Designing a minibinder against a LuxR family protein

The target is a regulatory LuxR family protein from Enterobacterales, possibly a single domain of it.

Target sequence: MTVSNSVFSDDAFFVYGLCGLLSREFLNDFFIVFDLDCQYADEDLLPVPEDKEVVAFVSNDIAFYKAEKFGMPHVLDKKSSVQDILDFFLLKRDSGAYHTKRNLTQREKEILALMSVGATHQEMADKLGINYKTFYTHRRNLMLKLGCDNRICLQNLFLQR

The site is mostly helical. Target residues L21, L22, F26, F30, L86, L90 and L91 offer a hydrophobic surface, accompanied by charged residues such as E25, D29 and D87. The binder has 90 residues and faces this surface with helices 1 and 3.

Starting binder: SEIEEEKQALKYLVSFLKELIDEIEKFGFDDLKEEAEEIKELLEEADKLLKKVENNKNTEEVKSELEALSYKALKAAKAVVEKKREKKKK

Folding the sequences together gives this model.
Amino acid sequence: MTVSNSVFSDDAFFVYGLCGLLSREFLNDFFIVFDLDCQYADEDLLPVPEDKEVVAFVSNDIAFYKAEKFGMPHVLDKKSSVQDILDFFLLKRDSGAYHTKRNLTQREKEILALMSVGATHQEMADKLGINYKTFYTHRRNLMLKLGCDNRICLQNLFLQR
Amino acid sequence: SEIEEEKQALKYLVSFLKELIDEIEKFGFDDLKEEAEEIKELLEEADKLLKKVENNKNTEEVKSELEALSYKALKAAKAVVEKKREKKKK
């Protein structure tokens, strides 16, 4: 079952749980919800109706930094309690907001953003104005903070589910 | 249980709506009087439905009733919160 044009997710359990909690009709009337654990093209996220509130849900740090890149105004933890979710949707309280496990430095965020658009390592180093050795150090620190031990892990989290 | 999520959601909404009613009556928001009466009617409906749910074995009819009432309660709560926010600016 889907909440046709207001909840964007391929996680059926998330969709079913959210719609049972907040009513399909209430979500359709007032909100656009993105599950950013799922993969989207940038243009799929840009056109948002002015009369609806945009809310992102994430379950991990990579999805959170994707939400930050897209400028999502509200980012909730998918594991939030029923009470935390109701508090946000009715009162705009922050108790269900997602909190990162590891904070990225500015350089690490820049590298992550460039990876998400498919830049090569040399292109990233050039754009950041750093040598390849320094780039590689930042990239390694980024991967450790995200819990990724290889490039395939990181690409899978960004470019697919 | 099949309807436990919907039942719990309605219980939270009931608690939220009761607090809103108390606040409206405590601070004398006369222009929210009609909204307060509508919410009181919804609370009575919710109490009856929650008691019905405790006596039933999770039929699809009861699930539909829970969803419909939750929608009405959510809309009523949102309308009151928005009006309170507008008055607080003044």

All structures and binding outcomes here are computed, and none has been measured. Mutations are always in the binder, and each mutant is compared with the baseline, the best design so far.

1. What does E6Y/F16M/K78S do to affinity? On helix 1, E6 has no steady contact and F16 rests on target L90 and L91; on helix 3, K78 lies against target F26 and F30. Result: Predicted affinity falls sharply, and no reliable binding pose emerges. Two hydrophobic contacts may have weakened, but no single mutation can be blamed.

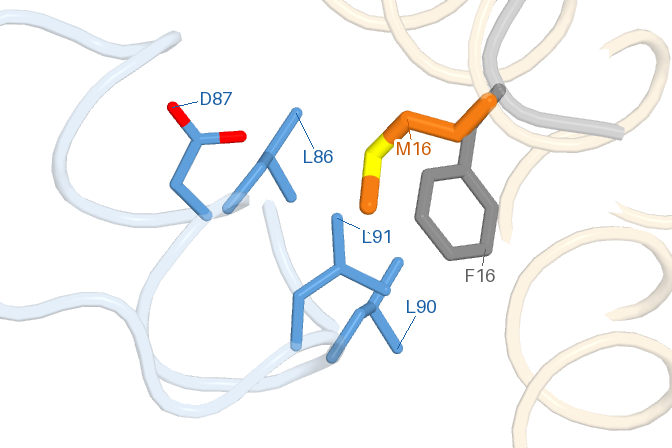
F16M near target L86, D87, L90 and L91, with the old side chain gray, the new one orange and target residues blue. Throughout, dashed lines are the polar contacts of just the one model drawn; the text goes by what most predictions agree on, which may be fewer bonds.

2. Should we worry that Y71L might wreck binding? Y71, on helix 3, sits against target E25 and F26 and hydrogen-bonds to D29. Result: Yes, binding is predicted to worsen greatly, and the binder's placement becomes uncertain. Leucine lacks both the ring and the hydroxyl that probably suit this partly polar spot.

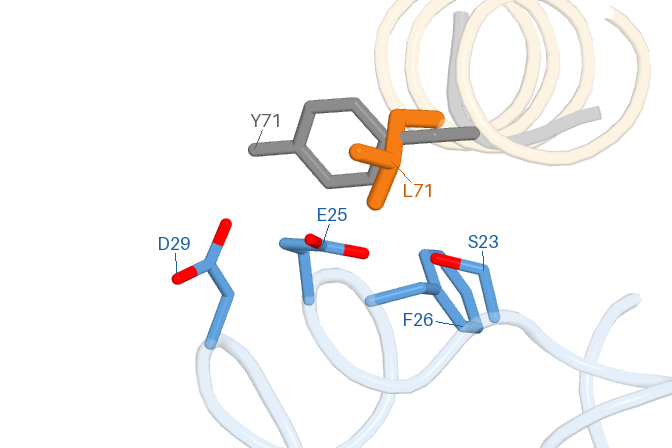
Y71L, overlaid on the baseline pose, with target S23, E25, F26 and D29.

3. Is binding enhanced by L74Y? L74, on helix 3, nestles among target L22, F26 and L90. Result: No, predicted binding is much diminished, with no convincing complex. The rigid tyrosine ring may be too large for this space.

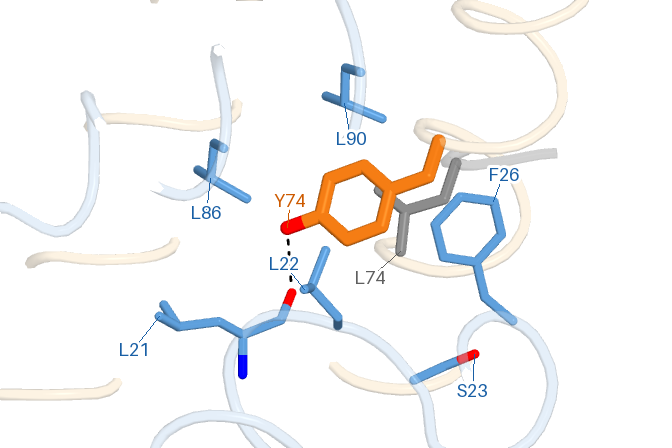
L74Y among target L21, L22, S23, F26, L86 and L90.

4. In which direction does A9S/Y71V/K78M push binding? A9, on helix 1, touches target L21; Y71 meets target E25, F26 and D29; K78 meets target F26 and F30. Result: Steeply downward in the prediction, leaving no dependable pose. Losing the tyrosine is a plausible cause, given mutant 2, though the other mutations may contribute.

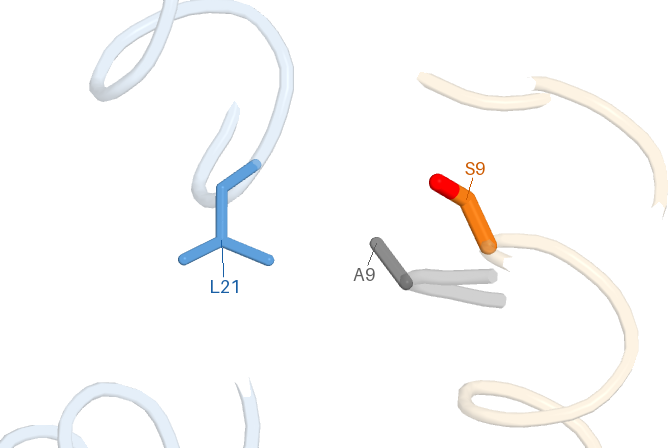
A9S, overlaid on the baseline pose, with target L21.

5. Is K78E worth synthesizing for tighter binding? K78 lies along the rings of target F26 and F30. Result: No, it is predicted to bind worse, and its pose is uncertain. Glutamate offers the rings less hydrocarbon and may be repelled by nearby target E53.

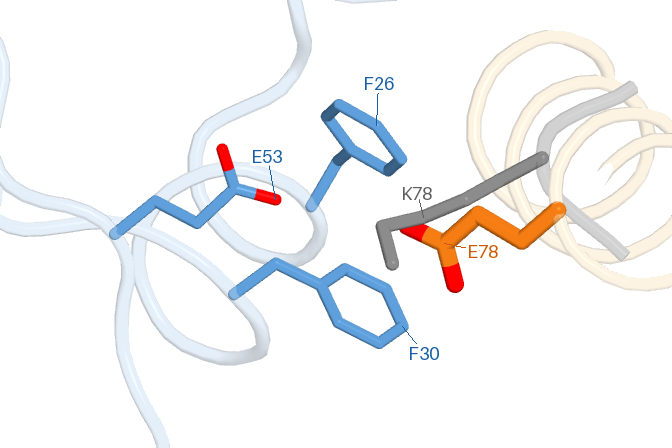
K78E, overlaid on the baseline pose, with target F26, F30 and E53.

6. What does V81F do to affinity? V81, on helix 3, only grazes target L90 and L91. Result: It lowers predicted affinity greatly, and the binder finds no clear placement. A light contact need not mean spare room, and phenylalanine probably crowds the leucines.

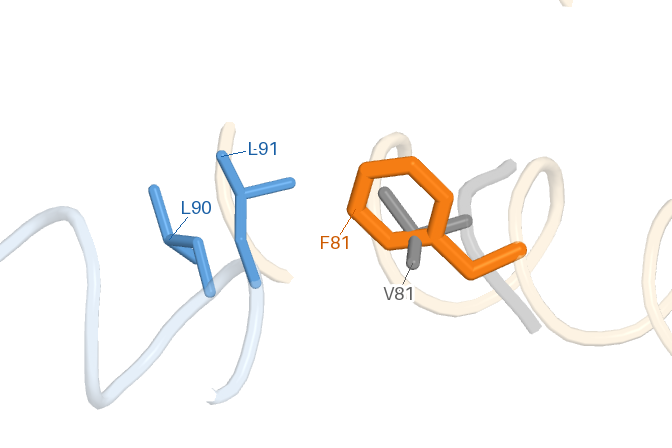
V81F, overlaid on the baseline pose, with target L90 and L91.

7. Is there reason to fear that F16I ruins binding? The F16 ring presses against target L90 and L91. Result: No, predicted binding improves, and this mutant becomes the baseline. I16 only brushes target D87, L90 and L91. Binder Y12 trades target V82 for packing and a hydrogen bond with D87, binder K78 gains a salt bridge to target E53, and binder A9 loses target L21. The smaller side chain may let the helices settle differently.

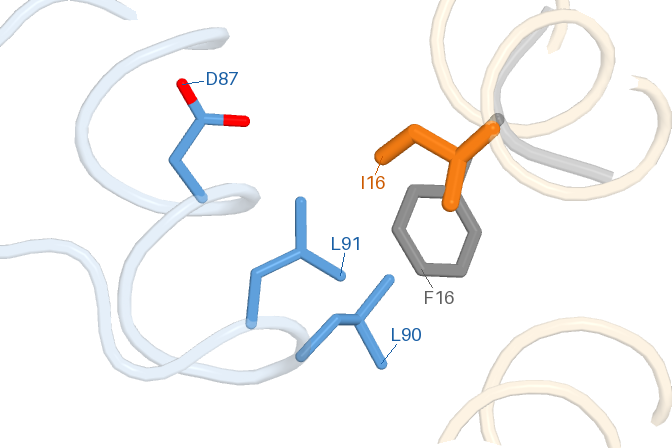
F16I beside target D87, L90 and L91.

8. Does E67S/K78A/E82T enhance binding? On helix 3, E67 forms a salt bridge with target R24, K78 contacts target F26, F30, F31 and E53, and E82 sits near the like charge of target E53. Result: No, modelled binding is greatly diminished, without a trustworthy pose. Losing salt bridges and lysine packing probably outweighs any relief of repulsion.

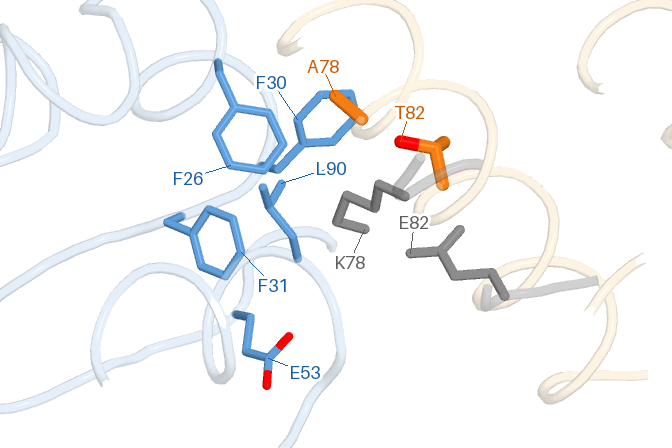
K78A and E82T with target F26, F30, F31, E53 and L90.

9. Which way does E6Q/V53A/L74Q move binding? E6 skims target G20, V53 on helix 2 has no steady target contact, and L74 sits among target L22, F26 and L90. Result: Upward in the prediction, and all three mutations join the baseline. Q74 keeps that packing and adds hydrogen bonds to the backbone of target L21 and S23, while Q6 and A53 make no lasting contact. Binder A9 regains target L21, binder I16 and V81 settle against target L91, and binder Y12 loses its packing with target D87. The glutamine's bonds are the likeliest explanation, though L74Q is not tested alone.

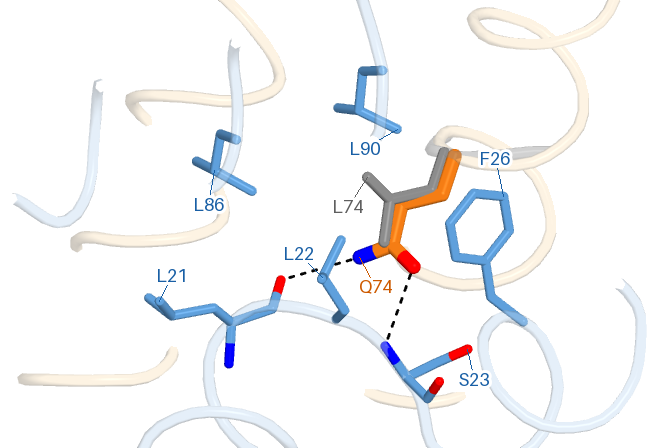
L74Q among target L21, L22, S23, F26, L86 and L90.

10. Is E19G worth making if the goal is tighter binding? E19, on helix 1, forms a salt bridge with target R93. Result: No, it is expected to bind far worse, and no reliable complex appears. Glycine removes the charge pair and may also destabilize the helix.

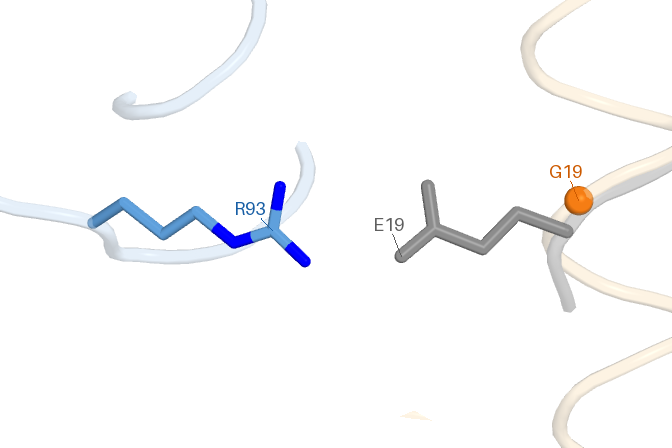
E19G, overlaid on the baseline pose, with target R93.

11. How does E67L affect affinity? In this baseline, E67 makes only a glancing contact with target S23. Result: Computed affinity drops steeply. L67 has no steady partner on the target, and the contacts do not explain so large a loss.

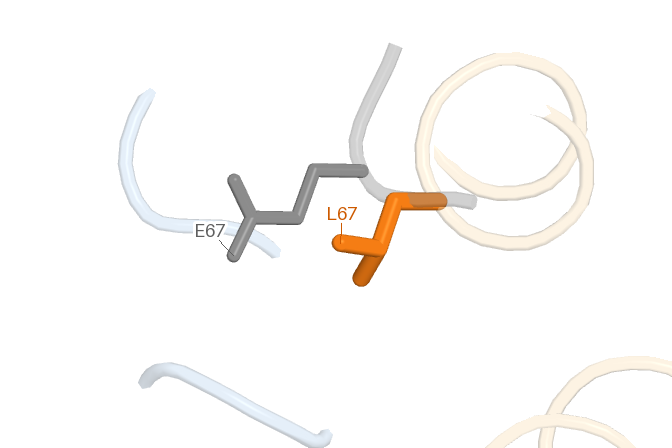
E67L, with no target residue close enough to be drawn.

12. Should we be concerned that Y12M might harm binding? Y12, on helix 1, currently leans on target V82 and L86. Result: Yes, binding is predicted to worsen. M12 keeps both contacts and binder Q74 adds packing with target S23, but binder A9 loses target L21. The tyrosine ring may position helix 1 better than flexible methionine does.

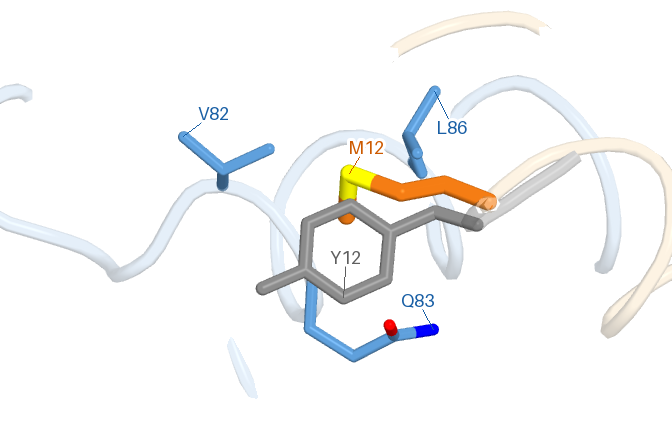
Y12M beside target V82, Q83 and L86.

13. Is binding enhanced by E5M/K51A/V81S? E5 on helix 1 and K51 on helix 2 lack steady target contacts, while V81 rests on target L91. Result: Yes, predicted binding is enhanced, and this becomes the baseline. M5 lies across target G17, G20 and L21, S81 still meets target L91, and A51 stays out of contact. Binder Y12 regains packing with target D87, and binder R85 hydrogen-bonds to the backbone of target L91. Methionine plausibly covers surface left open by the glycines, but the credit cannot be divided among the mutations.

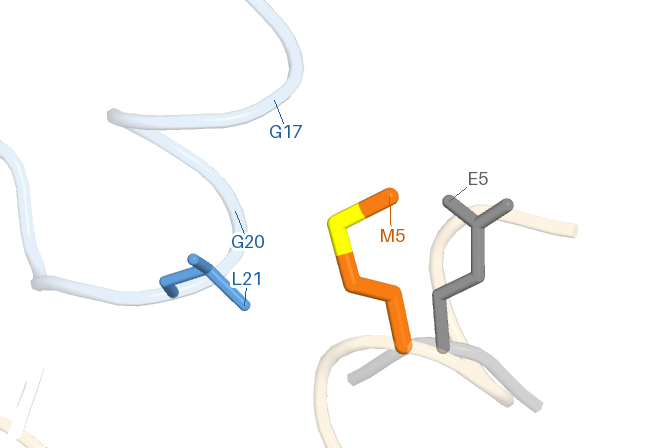
E5M beside target G17, G20 and L21.

14. In which direction does D31Q/A79L/K87A push binding? D31 lies in a binder loop, A79 and K87 on helix 3, and none steadily touches the target. Result: Nowhere; predicted binding stays about level, and the baseline is kept. L79 reaches target F30, and binder R85 no longer sits near the like charge of target K92. An added contact does not guarantee a gain.

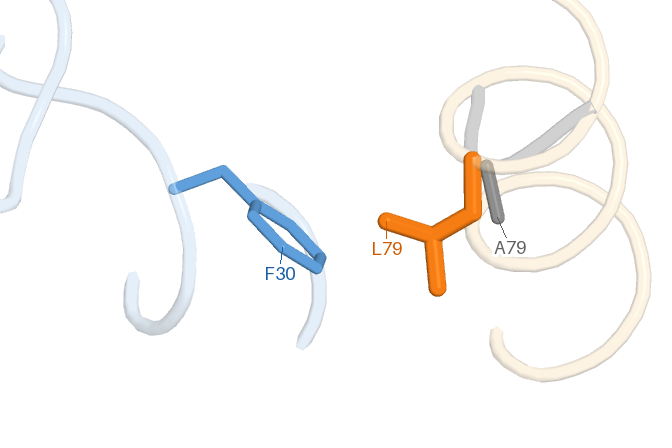
A79L beside target F30.

15. Does A9M/I16L/E82K merit synthesis as a tighter binder? A9 touches target L21, I16 touches target L91, and E82 lies near target E53. Result: No, predicted binding is far worse, with no settled pose. Lysine ought to suit the nearby acid, so added bulk at position 9 or altered branching at 16 is suspect, though neither is isolated.

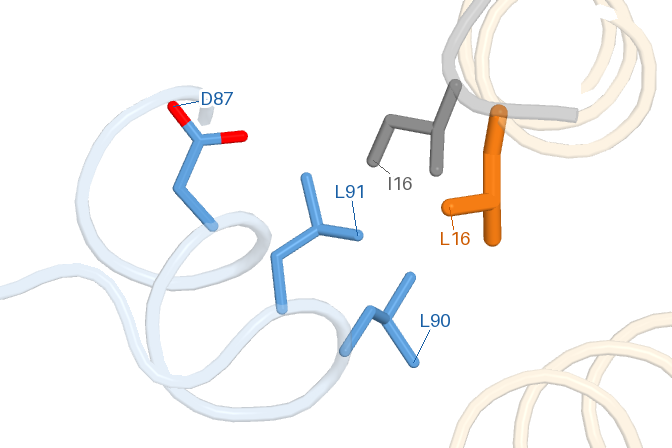
I16L beside target D87, L90 and L91.

16. What happens to affinity with Y12D/Y71T/Q74S? All three residues combine packing with hydrogen bonds: Y12 bonds to target D87, Y71 to target D29, and Q74 to the backbone of target L21 and S23. Result: Predicted affinity falls a long way, and the pose is unresolved. The shorter side chains probably cannot reach these partners, and aspartate may repel target D87.

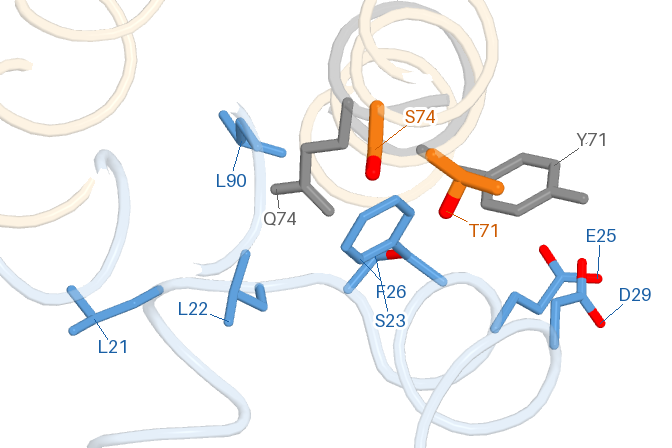
Q74S and Y71T, overlaid on the baseline pose, with target L21, L22, S23, E25, F26, D29 and L90.

17. Should we worry about Y12V/I16V/E82L? Y12 contacts target Q83, L86 and D87, I16 meets target L91, and E82 neighbors target E53. Result: Yes, binding is predicted to worsen greatly, with no credible placement. The two valines probably leave helix 1 poorly packed against the target, although E82L may also matter.

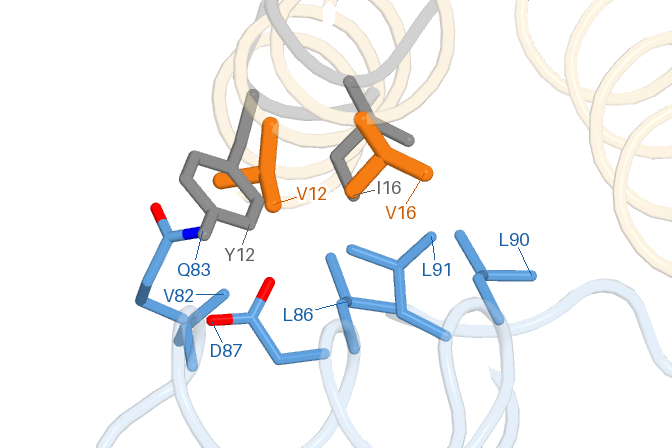
Y12V and I16V with target V82, Q83, L86, D87, L90 and L91.

The best design overall is mutant 13, which carries E5M/E6Q/F16I/K51A/V53A/L74Q/V81S. Its interface is modelled with confidence, and it is predicted to bind far better than the starting binder.

Final binder: SEIEMQKQALKYLVSILKELIDEIEKFGFDDLKEEAEEIKELLEEADKLLAKAENNKNTEEVKSELEALSYKAQKAAKAVSEKKREKKKK

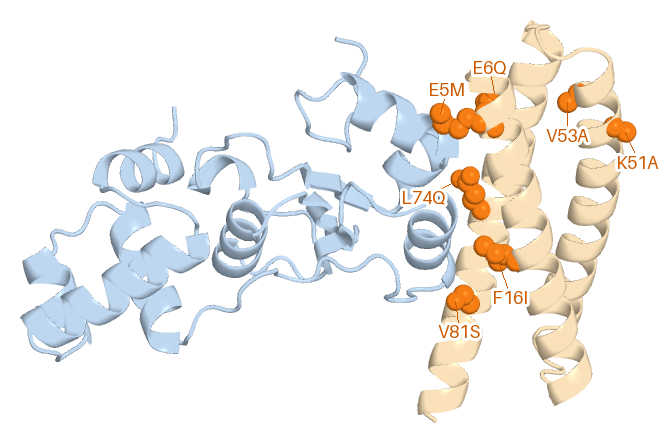
The final complex, with the target pale blue, the binder pale orange and side chains that differ from the start as orange spheres.

Against this target, the predictions favor closely fitted packing combined with hydrogen bonds and salt bridges. On binder helix 1, they favor Y12 against target L86 and D87, isoleucine at 16 beside target L91, and E19 paired with target R93. M5 and the small A9 cover the area around target L21, though neither is tested alone.

On binder helix 3, they favor Y71 reaching target F26 and D29, and the long, positive K78 crossing target F26, F30 and F31 toward E53. Glutamine at 74, which both packs and bonds to the target backbone, and a small residue at 81 each belong to an improved combination. Glutamate at 67 is preferred to leucine despite making little contact.

The predictions disfavor aromatic bulk at binder positions 74 and 81, an acid at 78, glycine at 19, and the tested replacements of Y12 and Y71.